Mutating a nanobody against a RelE/ParE family toxin

A tyrosine stands out at this site, set on a strand beside helices that carry both leucines and acidic side chains. It belongs to the target, a type II toxin-antitoxin system RelE/ParE family toxin from Pseudonocardiaceae. The binder is a nanobody (VHH).

Target sequence: MLAREWDYYTAPGGGSPVAKELQKVKLSEWEVGRLDALLDLVADGMARPNIDFKYLRDGVSEVLIDGRDRTFRLFYADLGGGPLLLALHFISKKRQVDKRALDLAVKRLREWTKRHS

Starting nanobody: QVQLQESGGGLVQAGGSLRLSCAASGHTSSIFAIGWFRQAPGKEREFVGAIKRRNGKTSYADSVKDRFTISRDNAKNTVYLEMNNLKPEDTAVYYCAALVSVLGNSRSADSYSYWGQGTQVTVSS

Predicted complex (target, then binder):
Amino acid sequence: MLAREWDYYTAPGGGSPVAKELQKVKLSEWEVGRLDALLDLVADGMARPNIDFKYLRDGVSEVLIDGRDRTFRLFYADLGGGPLLLALHFISKKRQVDKRALDLAVKRLREWTKRHS
Amino acid sequence: QVQLQESGGGLVQAGGSLRLSCAASGHTSSIFAIGWFRQAPGKEREFVGAIKRRNGKTSYADSVKDRFTISRDNAKNTVYLEMNNLKPEDTAVYYCAALVSVLGNSRSADSYSYWGQGTQVTVSS
């Protein structure tokens, strides 16, 4: 089975907004380890639907990472037919999905797809 | 900051073997993965393989799969590239590089922040 690879959305000007979002959250070592383990599960096809990840809409899914005091969401697309998992948007949130965050992830996926079609 | 130094390059006959080393120093705890890349004259730098620091998971380019093996010695902060059954098309300068982002694409050179100077591998026919 072909292993999937994570990459992240890059803006048309070449910047990496997802990398900046990760830096801004200032993840602890424990939080980084948990995120990394979940990303490996998704890439290896071992992640459990509706437990480790959930499809939302318009090609966008999320990995939900429960921290002790906070919740993180990584919005991503599984670009079927190839090895790429594309990270779209990363946020820290206490409980529920922000509609604006999902809308941004969908917008980034559409912009990226148009440039790579 | 992270510094990387490759060693172990040289001249070898086709079918032979070499082991390259990548010694890391500086803020090595920030390293997420070590990647190996190579560049032959007149060609683009290409991915060879990578190893993740946390769990030792490896990946390889199709052209070297089954011939090359990446391993590590965490006590020495050193990653190795064992190259077996070498072919003239493996002739290149080999670079190691450090990826310091949990979401970087390990196969893309653009994802790597720190690079060694390179070591020459020449495979004679």

All structures and effects on binding here are computed, so they are plausible estimates and not measurements. Residues are numbered sequentially along each chain, with no antibody numbering scheme. Mutations are always in the binder, and each round is compared with the parent sequence, the best design up to that point.

Round 1. The binder's Lys57, in CDR2, forms a salt bridge with the target's Asp44. What does K57Q do?

Prediction: The modelled interaction gets weaker, and the nanobody has no reliable placement. Glutamine removes a positive charge near an acidic helix, which may matter in this parent, but without a trustworthy structure the cause is uncertain. Lys57 stays.

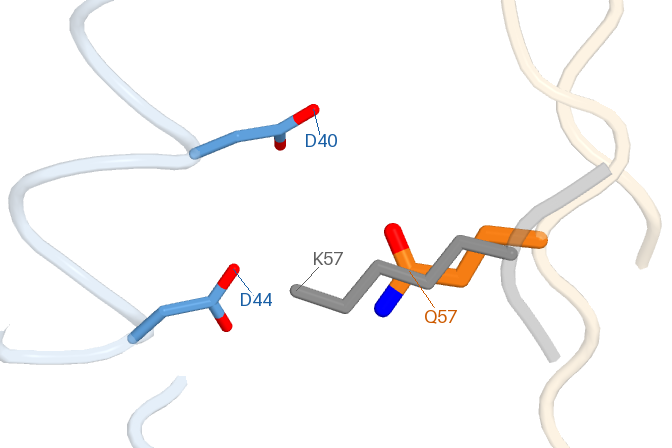
K57Q near the target's Asp40 and Asp44, with the old side chain gray, the new one orange and target residues blue. Only one of the repeated predictions is pictured each time, with dashes for its possible hydrogen bonds; the discussion ignores those that don't recur across predictions.

Round 2. Ser101, in the binder's CDR3, only grazes the target's Tyr8. How does S101N fare?

Prediction: This variant is expected to be a stronger binder. Asparagine lightly touches the target's Ala19 and Leu22 as well as Tyr8. A slightly longer neutral side chain may fit the space better, though such faint contacts explain little. S101N enters the parent sequence.

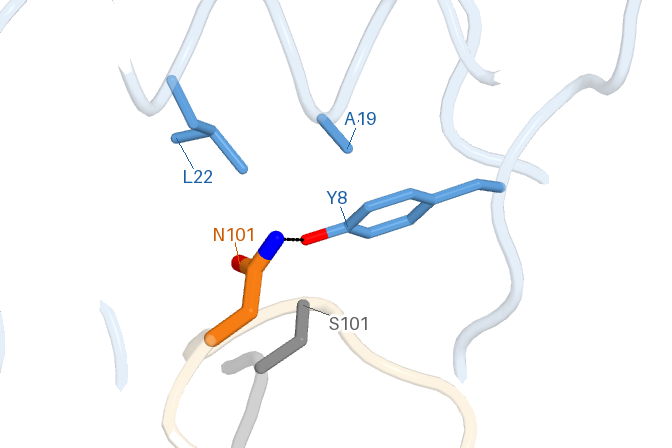
S101N with the target's Tyr8, Ala19 and Leu22.

Round 3. The binder's Arg53, in CDR2, makes glancing contact with the target's Glu29. What follows from R53W?

Prediction: Predicted binding is weaker, and the pose becomes uncertain. A bulky neutral ring is probably a poorer neighbor for glutamate than a flexible positive side chain. Arg53 is kept.

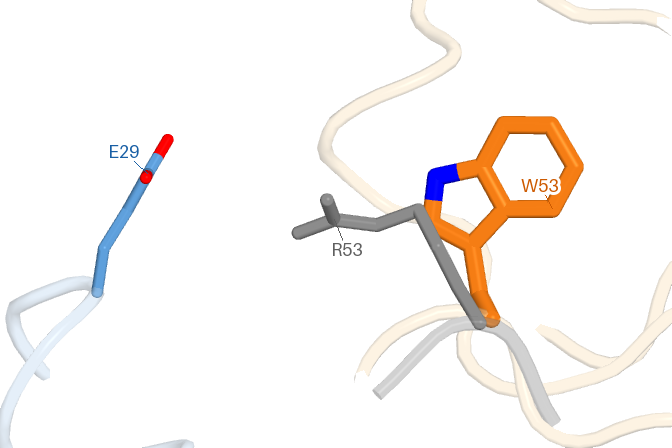
R53W beside the target's Glu29.

Round 4. The binder's Lys52, in CDR2, forms salt bridges with the target's Asp36 and Asp40. Its Leu103, in CDR3, nestles among the target's Trp6, Tyr8, Leu22, Leu39 and Leu74, with a backbone hydrogen bond to Tyr8. What happens with K52A/L103V?

Prediction: The modelled interaction gets much weaker, with no dependable arrangement of the chains. Alanine cannot pair with the aspartates, and valine has less reach into the hydrophobic pocket. Either loss could be responsible, and neither mutation is retained.

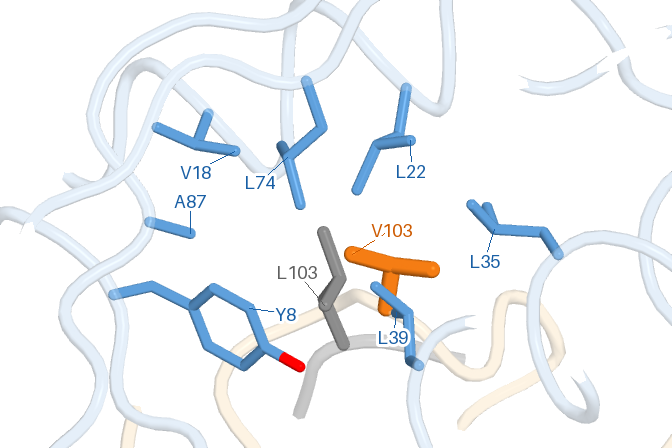
L103V among the target's Tyr8, Val18, Leu22, Leu35, Leu39, Leu74 and Ala87.

Round 5. Arg107, in the binder's CDR3, lies against the target's Glu5 and forms a salt bridge with it. What is the effect of R107Y?

Prediction: The variant is expected to be a weaker binder. Tyrosine still rests on Glu5 and now hydrogen bonds to it. The charge pair is gone, and the rigid ring may be awkward here, but the contacts do not settle the cause. The parent sequence is unchanged.

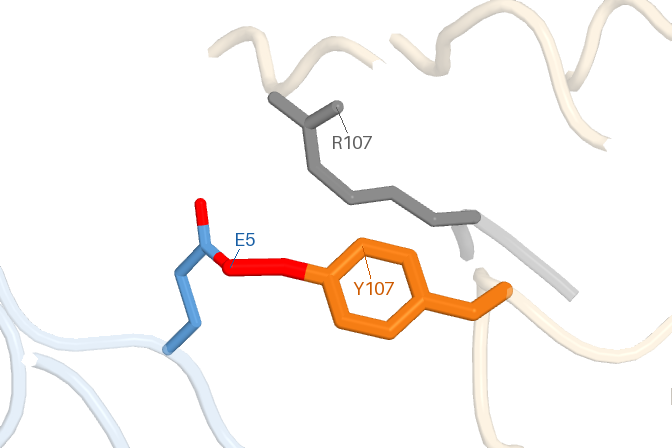
R107Y next to the target's Glu5.

Round 6. The binder's Asn101 brushes the target's Tyr8, Ala19 and Leu22, while its Leu103 occupies the pocket lined by Tyr8, Leu22, Leu39 and Leu74. Where does N101E/L103Y lead?

Prediction: Predicted binding is far weaker, and no credible pose emerges. Tyrosine may be too large for the pocket, and glutamate brings negative charge to an already acidic site. Their effects cannot be separated, and both are dropped.

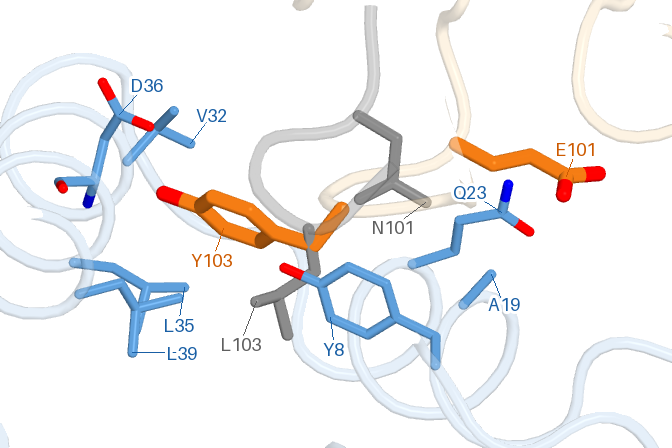
N101E/L103Y with target residues including Tyr8, Ala19, Gln23, Leu35 and Leu39.

Round 7. Phe32, in the binder's CDR1, leans on the target's Asp36. Asn105, in CDR3, sits against the target's Asp7 and hydrogen bonds to it. How does F32D/N105Q turn out?

Prediction: A much weaker binder is expected, and its position on the target is unresolved. The new aspartate could repel Asp36, while the longer glutamine could disturb the fit along the strand. Neither is tested alone here, and the parent sequence stands.

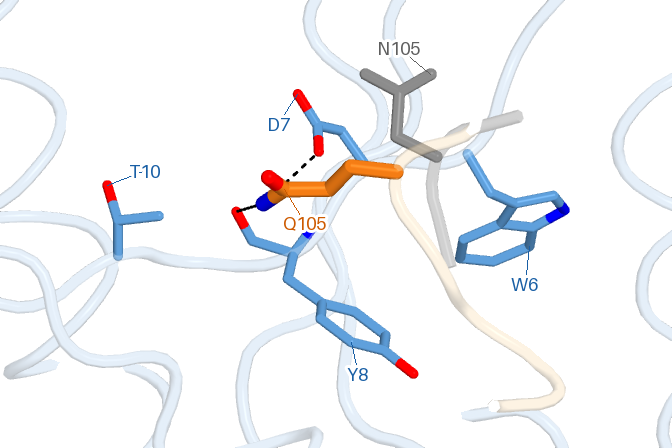
N105Q by the target's Trp6, Asp7, Tyr8 and Thr10.

Round 8. With the binder's Asn105 still hydrogen bonded to the target's Asp7, what does N105L do?

Prediction: The modelled interaction is about as strong as before. Leucine loses that bond and only skims the target's Trp6, Asp7 and Tyr8. Elsewhere, the binder's Lys57 gains a salt bridge to Asp40 and its Ser59 a hydrogen bond to Glu5, while its Val102 loses some packing. These shifts may offset one another, and the asparagine side chain seems dispensable. With no gain, Asn105 remains.

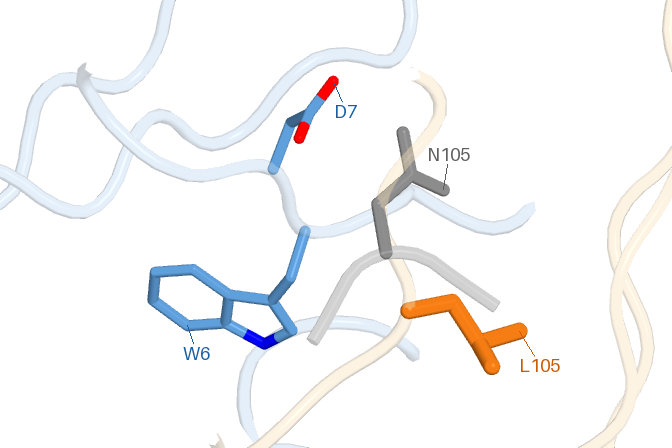
N105L alongside the target's Trp6 and Asp7.

Round 9. The binder's Gly104, in CDR3, has only slight contact with the target's Tyr8. What comes of G104A?

Prediction: Predicted binding is stronger. Alanine lightly touches the target's Tyr8 and Ala19. The binder's Asn101 now rests on Ala19 and hydrogen bonds to its backbone, and Lys57 reaches the target's Asp40, although some packing on Glu5, Asp7 and Leu39 is lost. Alanine restricts the backbone more than glycine, so it may steady the loop. G104A is carried forward.

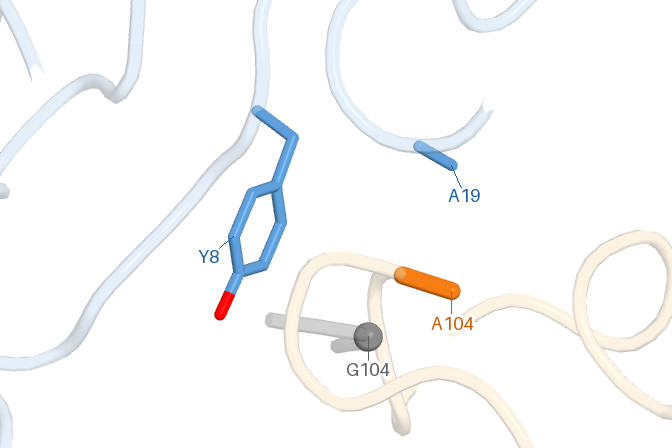
G104A with the target's Tyr8 and Ala19.

Round 10. Val102, in the binder's CDR3, sits against the target's Leu22, Val32, Leu35 and Asp36, while the binder's Arg107 now just grazes Glu5. What about V102E/R107Q?

Prediction: The modelled interaction gets far weaker, leaving no convincing pose. Glutamate would put a negative charge among hydrophobic residues and next to Asp36. That makes it the likelier cause, though the pair does not isolate it. Both mutations are discarded.

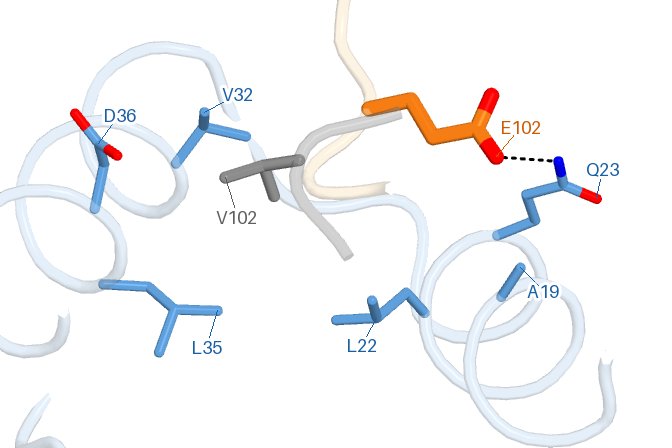
V102E near the target's Ala19, Leu22, Gln23, Val32, Leu35 and Asp36.

Round 11. The binder's Phe32 rests on the target's Asp36, and its Leu103 is surrounded by the target's Tyr8, Val18, Leu22, Leu35, Leu74 and Phe90. What does F32E/L103S bring?

Prediction: This variant is expected to be a much weaker binder. The pose shifts, with glutamate hardly reaching the target's Val32, and serine hydrogen bonding to Asp36 and touching Leu39. The binder's Arg53 and Arg54 gain salt bridges to the target's Glu29, while Arg54 loses the one to Asp36. The new polar contacts probably cannot make up for an emptied pocket and an added acid. Neither mutation is kept.

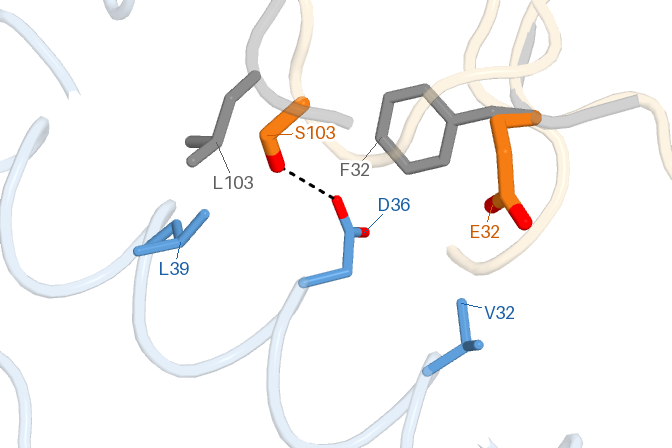
F32E/L103S with the target's Val32, Asp36 and Leu39, the old binder laid onto the new pose.

Round 12. Neither Ser29 in the binder's CDR1 nor Ser111 in its CDR3 touches the target consistently. What happens with S29T/S111R?

Prediction: The modelled interaction gets stronger. Arg111 forms a salt bridge with the target's Asp7 and lies against Tyr8, while Thr29 brushes the target's Glu29. The binder's Arg53 also pairs with Glu29, while its Arg54 lets go of Asp40. Arginine suits an acid beside an aromatic ring and may supply most of the gain, but it is not tested alone. Both mutations join the parent sequence.

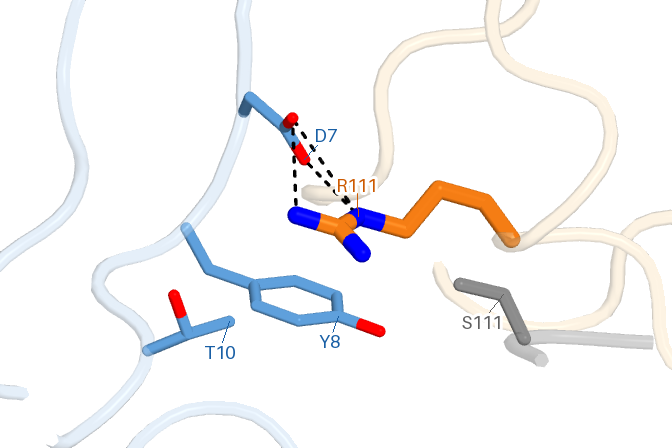
S111R with the target's Asp7, Tyr8 and Thr10.

Round 13. In this parent, the binder's Arg107 again lies against the target's Glu5 in a salt bridge. How does R107G fare?

Prediction: Predicted binding is essentially unchanged, although glycine makes no lasting contact. The bridge appears to add little here, so the result with tyrosine may reflect its bulk, or the different parent, more than lost charge. Arg107 stays.

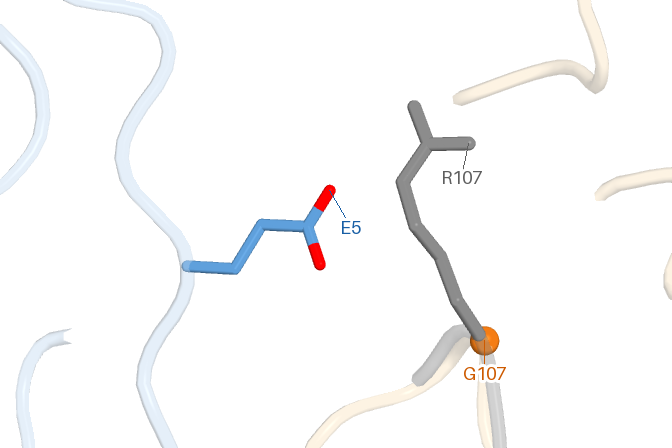
R107G near the target's Glu5.

Round 14. The binder's Lys57 now forms salt bridges with the target's Asp40 and Asp44. What is the effect of K57A?

Prediction: The variant is expected to bind about as well as its parent, with alanine out of steady contact. Lost charge alone therefore does not explain the result with glutamine. The contacts gained since then may make these bridges less necessary. Lys57 is retained.

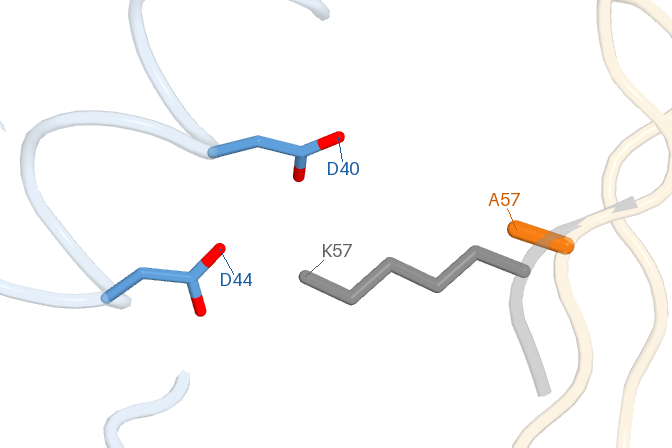
K57A near the target's Asp40 and Asp44.

Round 15. The binder's Asn101 rests against the target's Tyr8. What follows from N101Y?

Prediction: The modelled interaction gets weaker. Yet tyrosine contacts the target's Tyr8, Ala19 and Gln23 and hydrogen bonds to Gln23, and the binder's Leu103 picks up Trp6. These contacts do not explain the decline, though a large ring might strain the loop. Asn101 remains.

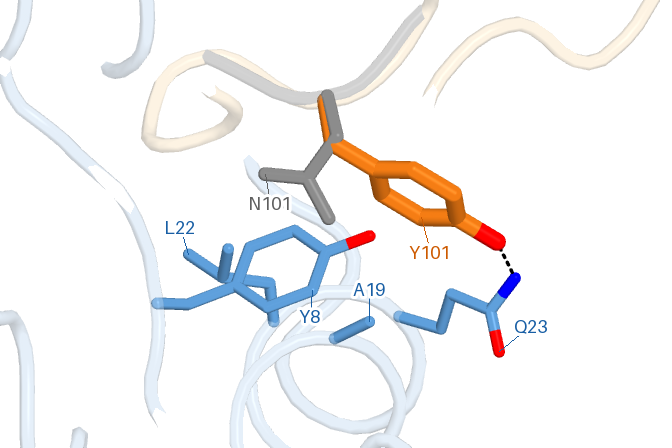
N101Y among the target's Tyr8, Ala19, Leu22 and Gln23.

Round 16. The binder's Arg54, in CDR2, forms a salt bridge with the target's Glu29 and lies over Gly33. Its Val102 contacts the target's Leu22, Leu35 and Asp36. What does R54L/V102I do?

Prediction: Predicted binding is stronger. Leu54 gives up the bridge and settles on the target's Val32, while Ile102 keeps the valine's contacts and extends to Leu39. The binder's Phe32 also meets Val32, and its Asn55 hydrogen bonds to Asp36. Fuller coverage of the hydrophobic helix face is a plausible reason, though the credit cannot be divided. Both mutations are adopted.

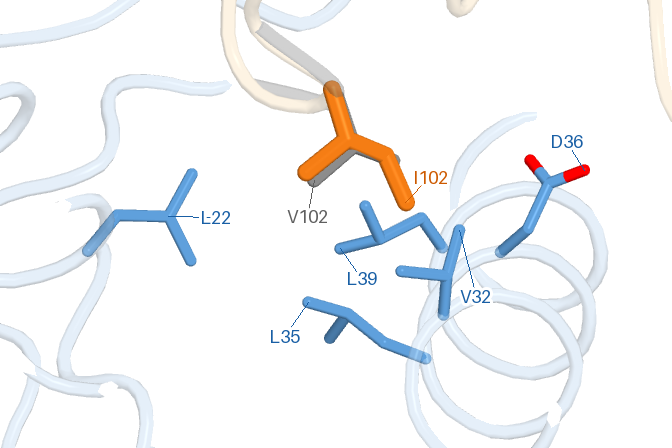
V102I against the target's Leu22, Val32, Leu35, Asp36 and Leu39.

The best design overall carries S29T/R54L/S101N/V102I/G104A/S111R. It is expected to be a much stronger binder than the starting nanobody, and its interface is modelled with confidence.

Final nanobody: QVQLQESGGGLVQAGGSLRLSCAASGHTTSIFAIGWFRQAPGKEREFVGAIKRLNGKTSYADSVKDRFTISRDNAKNTVYLEMNNLKPEDTAVYYCAALVNILANSRSADRYSYWGQGTQVTVSS

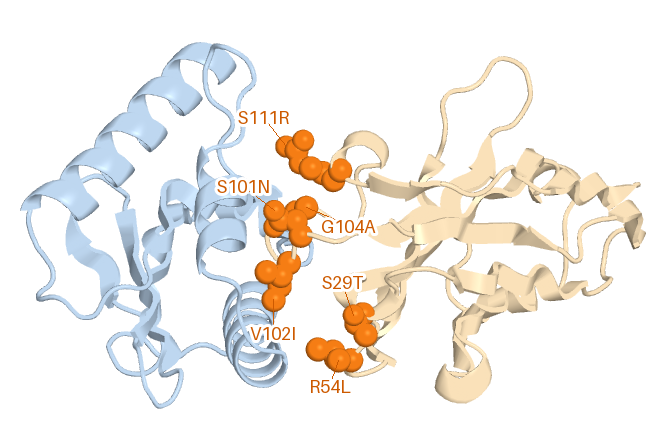
The whole final complex, with the target pale blue, the binder pale orange and side chains that differ from the start shown as orange spheres.

What does this target want from a binder? The predictions favor a hydrophobic CDR3 tip, with Leu103 in the pocket formed by the target's Tyr8, Leu22, Leu39, Leu74 and Ala87, and Ile102 against the neighboring helices. Around that tip they favor modest side chains, Asn101 and Ala104, near the target's Tyr8. The binder's Phe32 and Leu54 cover the target's Val32, and the backbone of its Asn105 hydrogen bonds to the target's strand.

Positive residues suit the acids around this core in the models, with the binder's Lys52 at Asp36 and Asp40, Arg53 at Glu29, and Arg111 at Asp7 and Tyr8. Not every polar contact is needed, since K57A, N105L and R107G each leave predicted binding about level in the parent tested.

The predictions disfavor large aromatic rings at binder positions 53, 101 and 107. They also argue against new acids at 32, 101 or 102 and against valine, serine or tyrosine at 103, although those changes are only tested in pairs.